The target is the REM-1 domain of a protein kinase C-like protein from Cochliobolus heterostrophus: KYDTPHLGPRIQLMLTQLEFKLSVEKQYKDGIEKMVRLYQMEGDRKSKQDAEAKRIESNQKIQLLKHSLKRYEDLHVD

The starting antibody Fv, with its heavy (HC) and light (LC) chains each numbered sequentially, is: VH: QVQLVQSGAEVKKPGASVKVSCKGSGYSFTSGEIHWVRQAPGQRLEWIGEINLIIRNIKYNQKFKGRVTLTVDISASTAYMELSSLRSEDTAVYYCARESYTGGLDIWGQGTLVTVSS VL: DVVMTQSPLSLPVTPGEPASISCRSSQSLYRPGNEDQFNWYLQKPGQSPQLLIYGISNRASGVPDRFSGSGSGTDFTLKISRVEAEDVGVYYCMQSFHLPYTFGQGTKVEIK

Modelled complex:
């Protein structure tokens, strides 16, 4: 067993960066969901469809970020 | 070990305010959201709100009609929930809980009993 | 608000026997591209709640495989294949799909 001091801080930095990206993407998705509801109430089918596509894309990014976080968190176990 | 430690029990009169603290340790405190949940005696769990500790985005249960304020002191690794204009029906155990990045509240504080007596 | 309705509210069990808890939401928790906004918690006597199942069917860290979750839309189920004495407590379902997030009434599991 040996200590590799530069690996711990780098992994922690990656975890911090991924957590930030995840938080921002969640907020973005919330904004899209509000826009979808607005377009639905206004009867604007085209804008609603475009917003729904962006929401699905944002959710896919969220899932990828969650997957990346799990992988780095497993590496951070000491 | 990862944990959330809350401030001690409080006894308040109707109309007063209470501020419950929730100190995190054993993990990066700025990771994700802290939720607040309460449980009145014999009642179900009730969600109060959440605060994202990184970007400070806040969501509230509108049932509390602006009586609740969620804040954080990053340097102290502590989240706060302040509930104002207390009523007897606010008597409950108040919990803070961390949201896992996978979803779900995976770490809970020990709870803070707030008693509002007339 | 989305109302979460659990059944049964009281569930006396014999150790070693299976248990099943139902949770029904008043609105669908399904939307294409969304996921993982339904969870189960256990509150043991005198303790804070603890996460059992997230995203409908995923066991939280340290949760034994005798616990399983399933469901979709408005109907969700938690199963315990063999109840043990340490499983007593109140089980809550929770949705985090619609604001405000809401919990079920709880199901008290106790040894008879």
């Amino acid at each position: 067993k040996y200590d590799t001091p530069h690996l711990g801080p780098r992994i922690q930095l990656m975890l911090t960066q991924l957590e930030f990206k995840l938080s921002v993407e969640k907020q973005y998705k919330d904004g899209i969901e509000k826009m979808v509801r607005l377009y639905q109430m206004e009867g604007d089918r085209k804008s609603k469809q475009d917003a729904e596509a962006k929401r699905i894309e944002s959710n896919q990014k969220i899932q990828l970020l969650k997957h990346s976080l799990k992988r780095y968190e497993d590496l951070h176990v000491d | 070990q990862v944990q959330l430690v809350q401030s001690g029990a409080e006894v308040k009169k109707p109309g007063a305010s209470v501020k419950v603290s929730c100190k995190g340790s054993g993990y990066s405190f700025t990771s994700g959201e802290i939720h607040w949940v309460r449980q009145a005696p014999g009642q179900r769990l009730e969600w109060i709100g959440e605060i994202n500790l990184i970007i400070r985005n806040i969501k509230y249960n509108q049932k509390f009609k602006g009586r609740v304020t969620l804040t954080v002191d990053i340097s102290a690794s502590t989240a706060y929930m302040e509930l104002s204009s207390l009523r007897s029906e606010d008597t409950a155990v108040y919990y803070c809980a961390r949201e896992s990045y996978t979803g779900g509240l995976d770490i809970w504080g020990q709870g803070t009993l707030v008693t509002v007596s007339s | 608000d989305v109302v979460m309705t659990q059944s049964p509210l009281s569930l006396p069990v014999t150790p070693g026997e299976p248990a099943s808890i139902s949770c029904r939401s008043s609105q669908s928790l399904y939307r294409p591209g969304n996921e993982d906004q339904f969870n189960w918690y256990l509150q043991k006597p005198g303790q804070s709640p603890q996460l059992l199942i997230y995203g409908i069917s995923n066991r939280a860290s340290g949760v034994p495989d005798r616990f399983s979750g399933s469901g979709s839309g408005t109907d969700f189920t938690l199963k315990i294949s063999r109840v043990e004495a340490e499983d007593v407590g109140v089980y809550y379902c929770m949705q985090s799909f619609h604001l405000p997030y809401t919990f079920g009434q709880g199901t008290k599991v106790e040894i008879k």

All structures and outcomes here are computed predictions rather than measurements.

The first variant makes three swaps in the starting design, our initial parent: HC S31->R, I54->Y and K59->H. HC S31 rests against target E19, HC I54 lies across target E19, F20 and S23, and HC K59 forms a salt bridge with target D30. Predicted recognition of the target is poorer, so the parent stays. The model cannot place this variant reliably, and no single swap can be blamed.

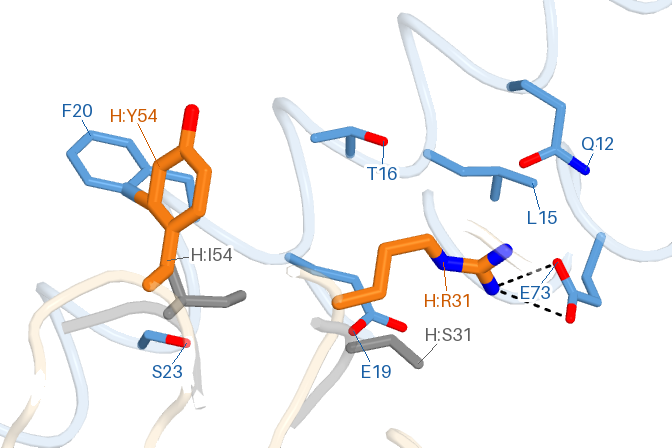
HC S31->R and I54->Y near target E19, F20 and S23, with old side chains gray, new ones orange and target residues blue. Dashes in these pictures mark polar contacts in a single prediction; a bond that most other predictions lack is treated as absent in the text.

Next come HC S31->Y, HC G32->N and LC E35->S. The serine touches target E19, the glycine has no steady partner, and the glutamate leans on target Q63. The result is a loss of predicted affinity. The binding geometry is uncertain, so contacts offer no explanation.

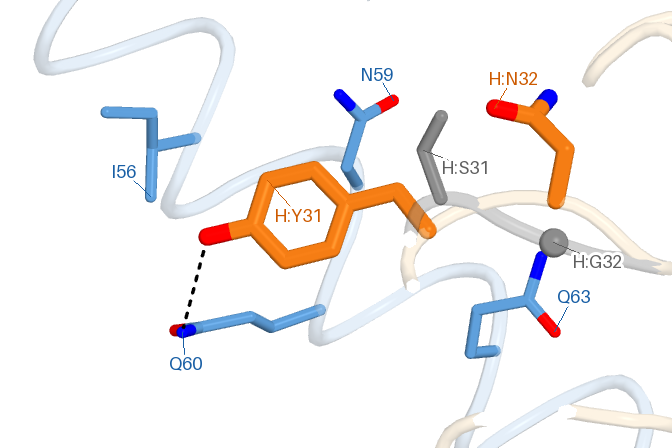
HC S31->Y and G32->N, with the parent laid onto the new pose, near target I56, N59, Q60 and Q63.

LC E35->W changes only that glutamate beside target Q63. The swap seems to hurt predicted binding. No dependable structure emerges, but a bulky indole may be a poor fit next to a polar glutamine.

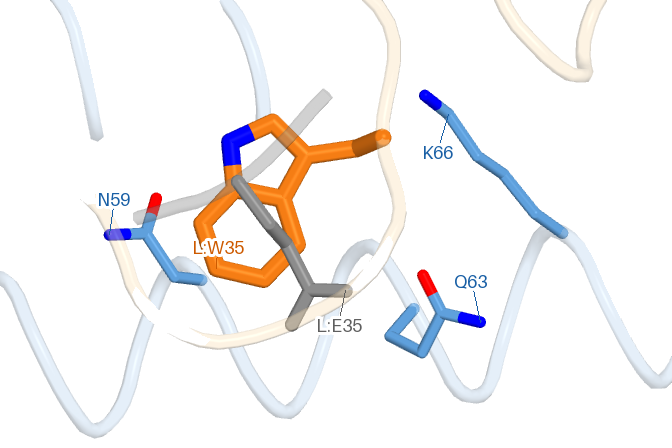
LC E35->W, with the parent laid onto the new pose, near target N59, Q63 and K66.

LC G33->Q adds a side chain to a residue whose backbone hydrogen-bonds to target N59. With this modification, computed affinity falls. The glutamine's position is unresolved. Glycine allows backbone angles that other residues resist, and this loop may need that freedom.

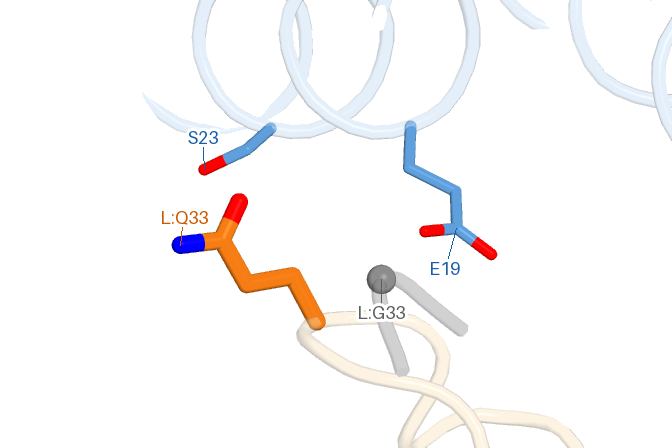
LC G33->Q, with the parent laid onto the new pose, near target E19 and S23.

HC Y101->W replaces a tyrosine that lies against target K66, L69, K70 and E73 and hydrogen-bonds to that glutamate. The prediction shows essentially no change from the parent, which is kept. The tryptophan's contacts are uncertain, though another large aromatic ring could plausibly cover the same stretch of helix.

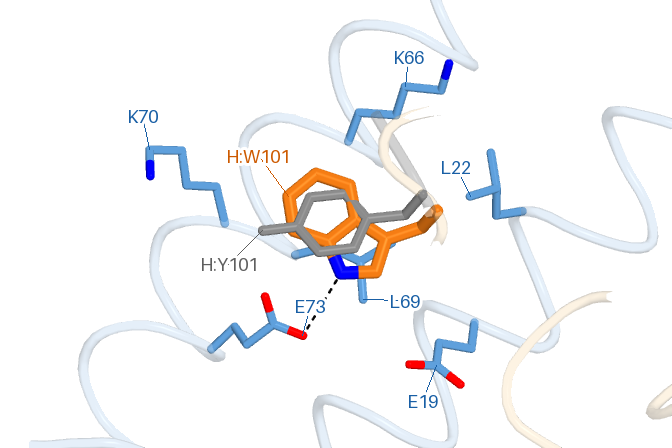
HC Y101->W with target K66, L69, K70 and E73.

Another variant combines HC I54->L, HC Y101->L and LC Y101->H. The isoleucine touches target E19, F20 and S23, and the HC tyrosine covers the patch from target K66 to E73, while the LC tyrosine has no consistent contact. Judged against the parent, the modelled hold is looser. Losing the HC aromatic ring may contribute, but with three swaps and no trustworthy pose, that is conjecture.

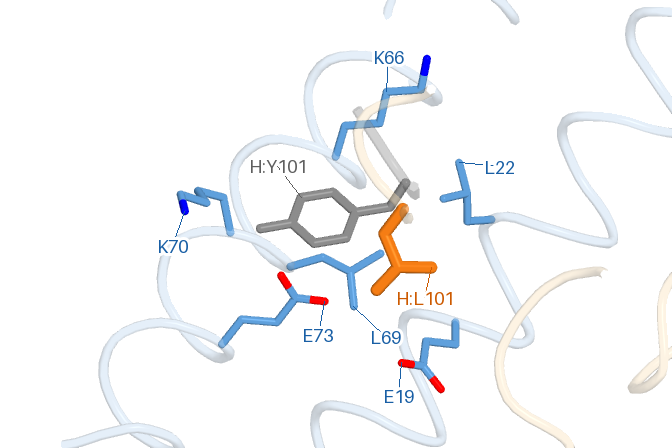
HC Y101->L with target K66, L69, K70 and E73.

LC N34->H alters an asparagine that hydrogen-bonds to target R55. In this variant, recognition is predicted to be poorer. The model does not settle on an arrangement. Perhaps the larger, stiffer imidazole fits badly where a small polar group sat.

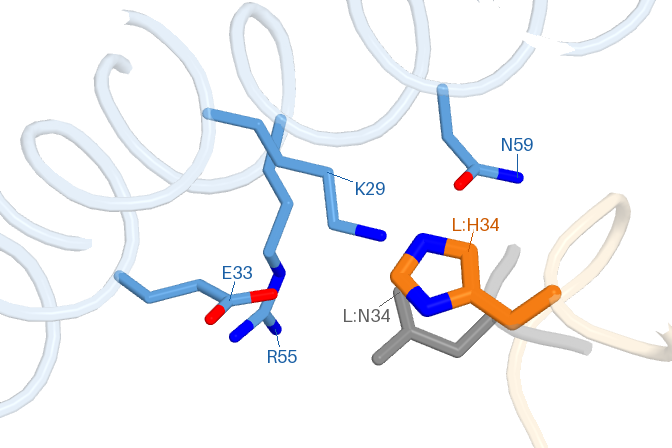
LC N34->H with target K29, E33, R55 and N59.

HC E33->T replaces a glutamate that forms a salt bridge with target K26. This brings a predicted affinity loss. The new contacts are unclear, but threonine is short and neutral, so the missing charge pair is a likely cause.

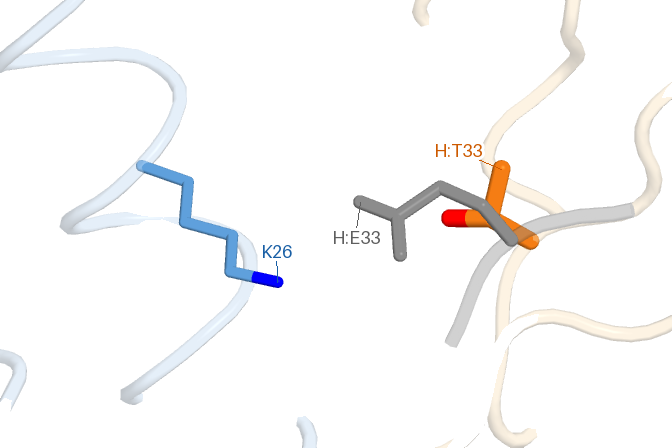
HC E33->T with target K26.

HC I54->L and HC Y101->L now appear with LC Q37->K. The original HC residues cover the patches around target F20 and L69, respectively, while the glutamine only grazes target K29. The combination seems to hurt modelled binding. There is no reliable geometry to inspect. Both variants with this leucine pair lose, which casts suspicion on the pair without separating its members.

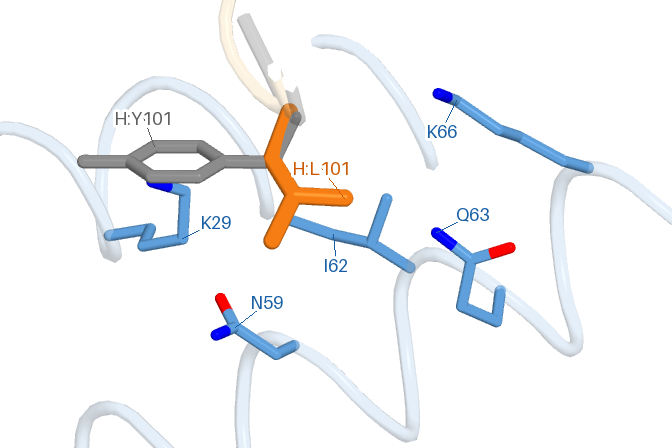
HC Y101->L, with the parent laid onto the new pose, near target N59, I62, Q63 and K66.

The next swaps are HC S31->R, I54->L and N57->K. In the parent, the serine meets target E19, the isoleucine meets target E19, F20 and S23, and the asparagine meets target Q27. Predicted affinity rises sharply, and this variant becomes the parent.

HC R31 forms salt bridges with target E19 and E73. HC L54 stays against target E19 and F20, and HC K57 just brushes target Q27. Hydrogen bonds involving backbone atoms appear between HC G32 and target E19, and between HC Y101 and target K66 and K70. Some packing is lost, as is the salt bridge from HC E99 to target K26. A long cation spanning two acids is an attractive explanation for the gain. However, the arginine is not tested alone, and it also appears in the first variant, which loses.

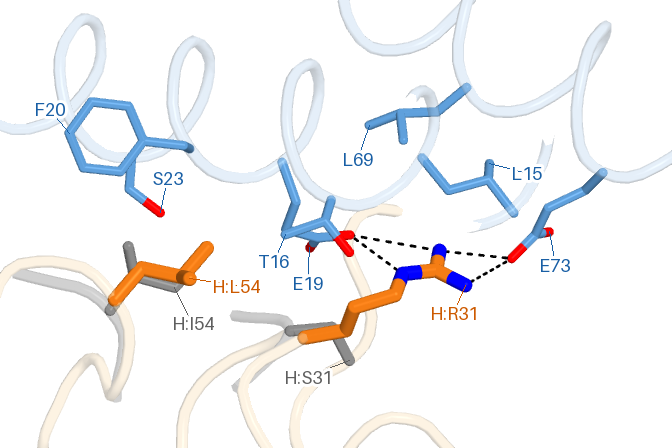
HC I54->L and S31->R with target E19, F20, S23 and E73.

On this parent come HC G32->H, HC N52->D and LC N34->T. All three old residues make hydrogen bonds: the glycine backbone to target E19, HC N52 to target S23, and LC N34, by now, to target E33, R55 and N59. The prediction is an improvement on the parent, and all three swaps carry forward.

The binder shifts, and HC D52 forms a salt bridge with target K26. HC H32 has no steady contact, and LC T34 only skims target N59 and Q63. HC L54 and I55 leave target F20 and gain target L22 and K26, respectively. HC K57 reaches target D30 as HC K59 loses its bridge there. The added acid beside the target lysine may drive the gain, though the shift itself could matter as much.

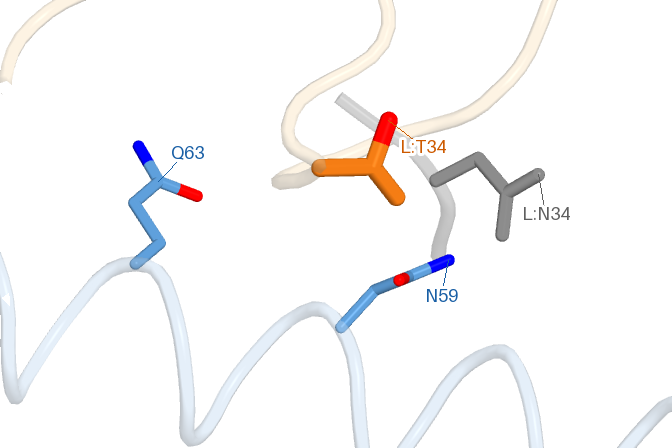
LC N34->T, with the parent laid onto the new pose, near target N59 and Q63.

The following variant carries HC R31->S, HC Y101->L and LC R31->E. HC R31 bridges target E19 and E73, HC Y101 covers its patch and bonds to target E73, and LC R31 sits near the like charge of target R55. The expected hold is looser than the parent's, so the swaps are dropped.

LC E31 pairs with target R55, touches target I56 and hydrogen-bonds to target N59. Meanwhile, HC S31 offers only a hydrogen bond to target E19, and HC L101 no longer reaches target E73. These HC losses probably outweigh the new LC charge pair, even with HC H32 now bonding to target E73.

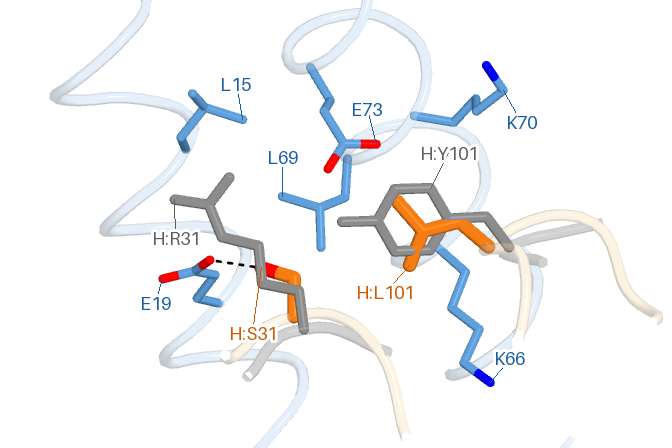
HC Y101->L and R31->S with target E19, K66, L69, K70 and E73.

LC F97->L changes a residue that makes no lasting contact with the target. Predicted recognition is better, and this variant becomes the parent. The leucine makes no steady contact either, but LC R31 gains a salt bridge to target E52 and packing against target R55, and LC E35 gains a hydrogen bond to target N59. The effect therefore looks indirect: a smaller side chain may let the neighbouring loop settle against the target.

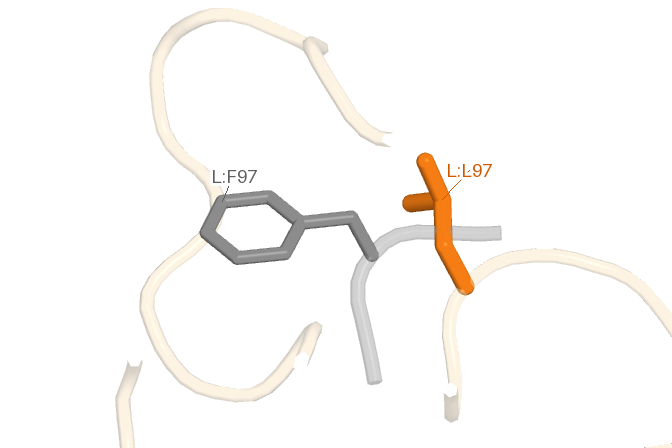
LC F97->L, with no target residue close enough to be drawn.

HC Y101->L and LC R31->E are then combined with LC E35->P. The tyrosine holds its usual patch, LC R31 bridges target E33 and E52 beside target R55, and LC E35 contacts target N59 and Q63. The outcome is a loss of predicted affinity, and the parent stays.

HC L101 keeps only target L69 and K70. LC E31 pairs with target R55 in place of the arginine's bridges, and LC P35 retains only target Q63. The backbone bonds from LC P32 and G33 disappear, possibly because proline reshapes the loop. Any of these losses could outweigh the contacts gained elsewhere.

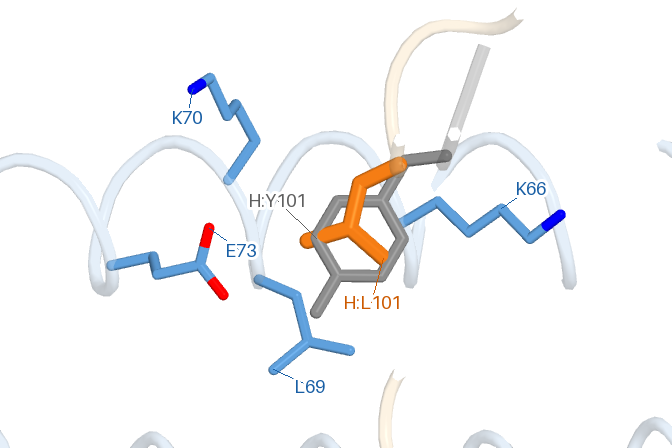
HC Y101->L with target K66, L69, K70 and E73.

The best design is the LC F97->L variant, which also carries HC S31->R, G32->H, N52->D, I54->L and N57->K, plus LC N34->T. It is predicted to bind far better than the start, and its sequence is: VH: QVQLVQSGAEVKKPGASVKVSCKGSGYSFTRHEIHWVRQAPGQRLEWIGEIDLLIRKIKYNQKFKGRVTLTVDISASTAYMELSSLRSEDTAVYYCARESYTGGLDIWGQGTLVTVSS VL: DVVMTQSPLSLPVTPGEPASISCRSSQSLYRPGTEDQFNWYLQKPGQSPQLLIYGISNRASGVPDRFSGSGSGTDFTLKISRVEAEDVGVYYCMQSLHLPYTFGQGTKVEIK

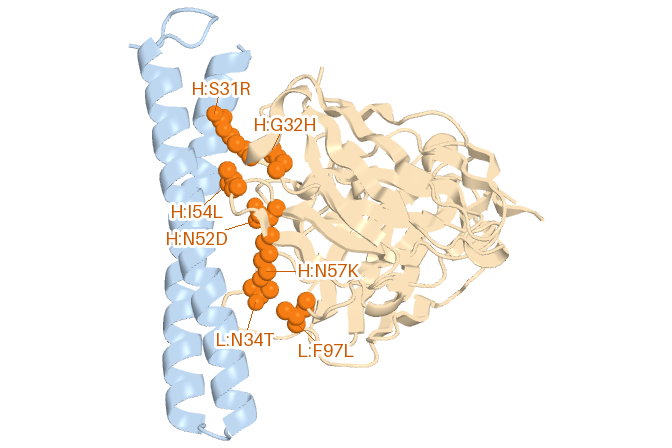
The final complex, with the target pale blue, the binder pale orange and side chains that differ from the start as orange spheres.

The predictions favor a binder that matches the charges along this target's helices: arginine at HC 31 for target E19 and E73, acids at HC 33 and 52 for target K26, and lysine at HC 57 for target D30. Aliphatic residues at HC 54 and 55 pack along the helix from target E19 to Q27, and a large aromatic at HC 101 suits the patch from target K66 to E73. Several of these preferences rest on grouped swaps and remain tentative.

On the LC, the predictions favor arginine at 31 for target E33 and E52, proline and glycine at 32 and 33 for backbone bonds to target R55 and N59, glutamate at 35 for target N59 and Q63, and leucine at 97 for apparently indirect support. They disfavor removing the acid at HC 33 or adding bulk at LC 33, 34 or 35. Leucine at HC 101 and glutamate at LC 31 appear only in losing combinations, so both look worth avoiding, although neither is tested alone.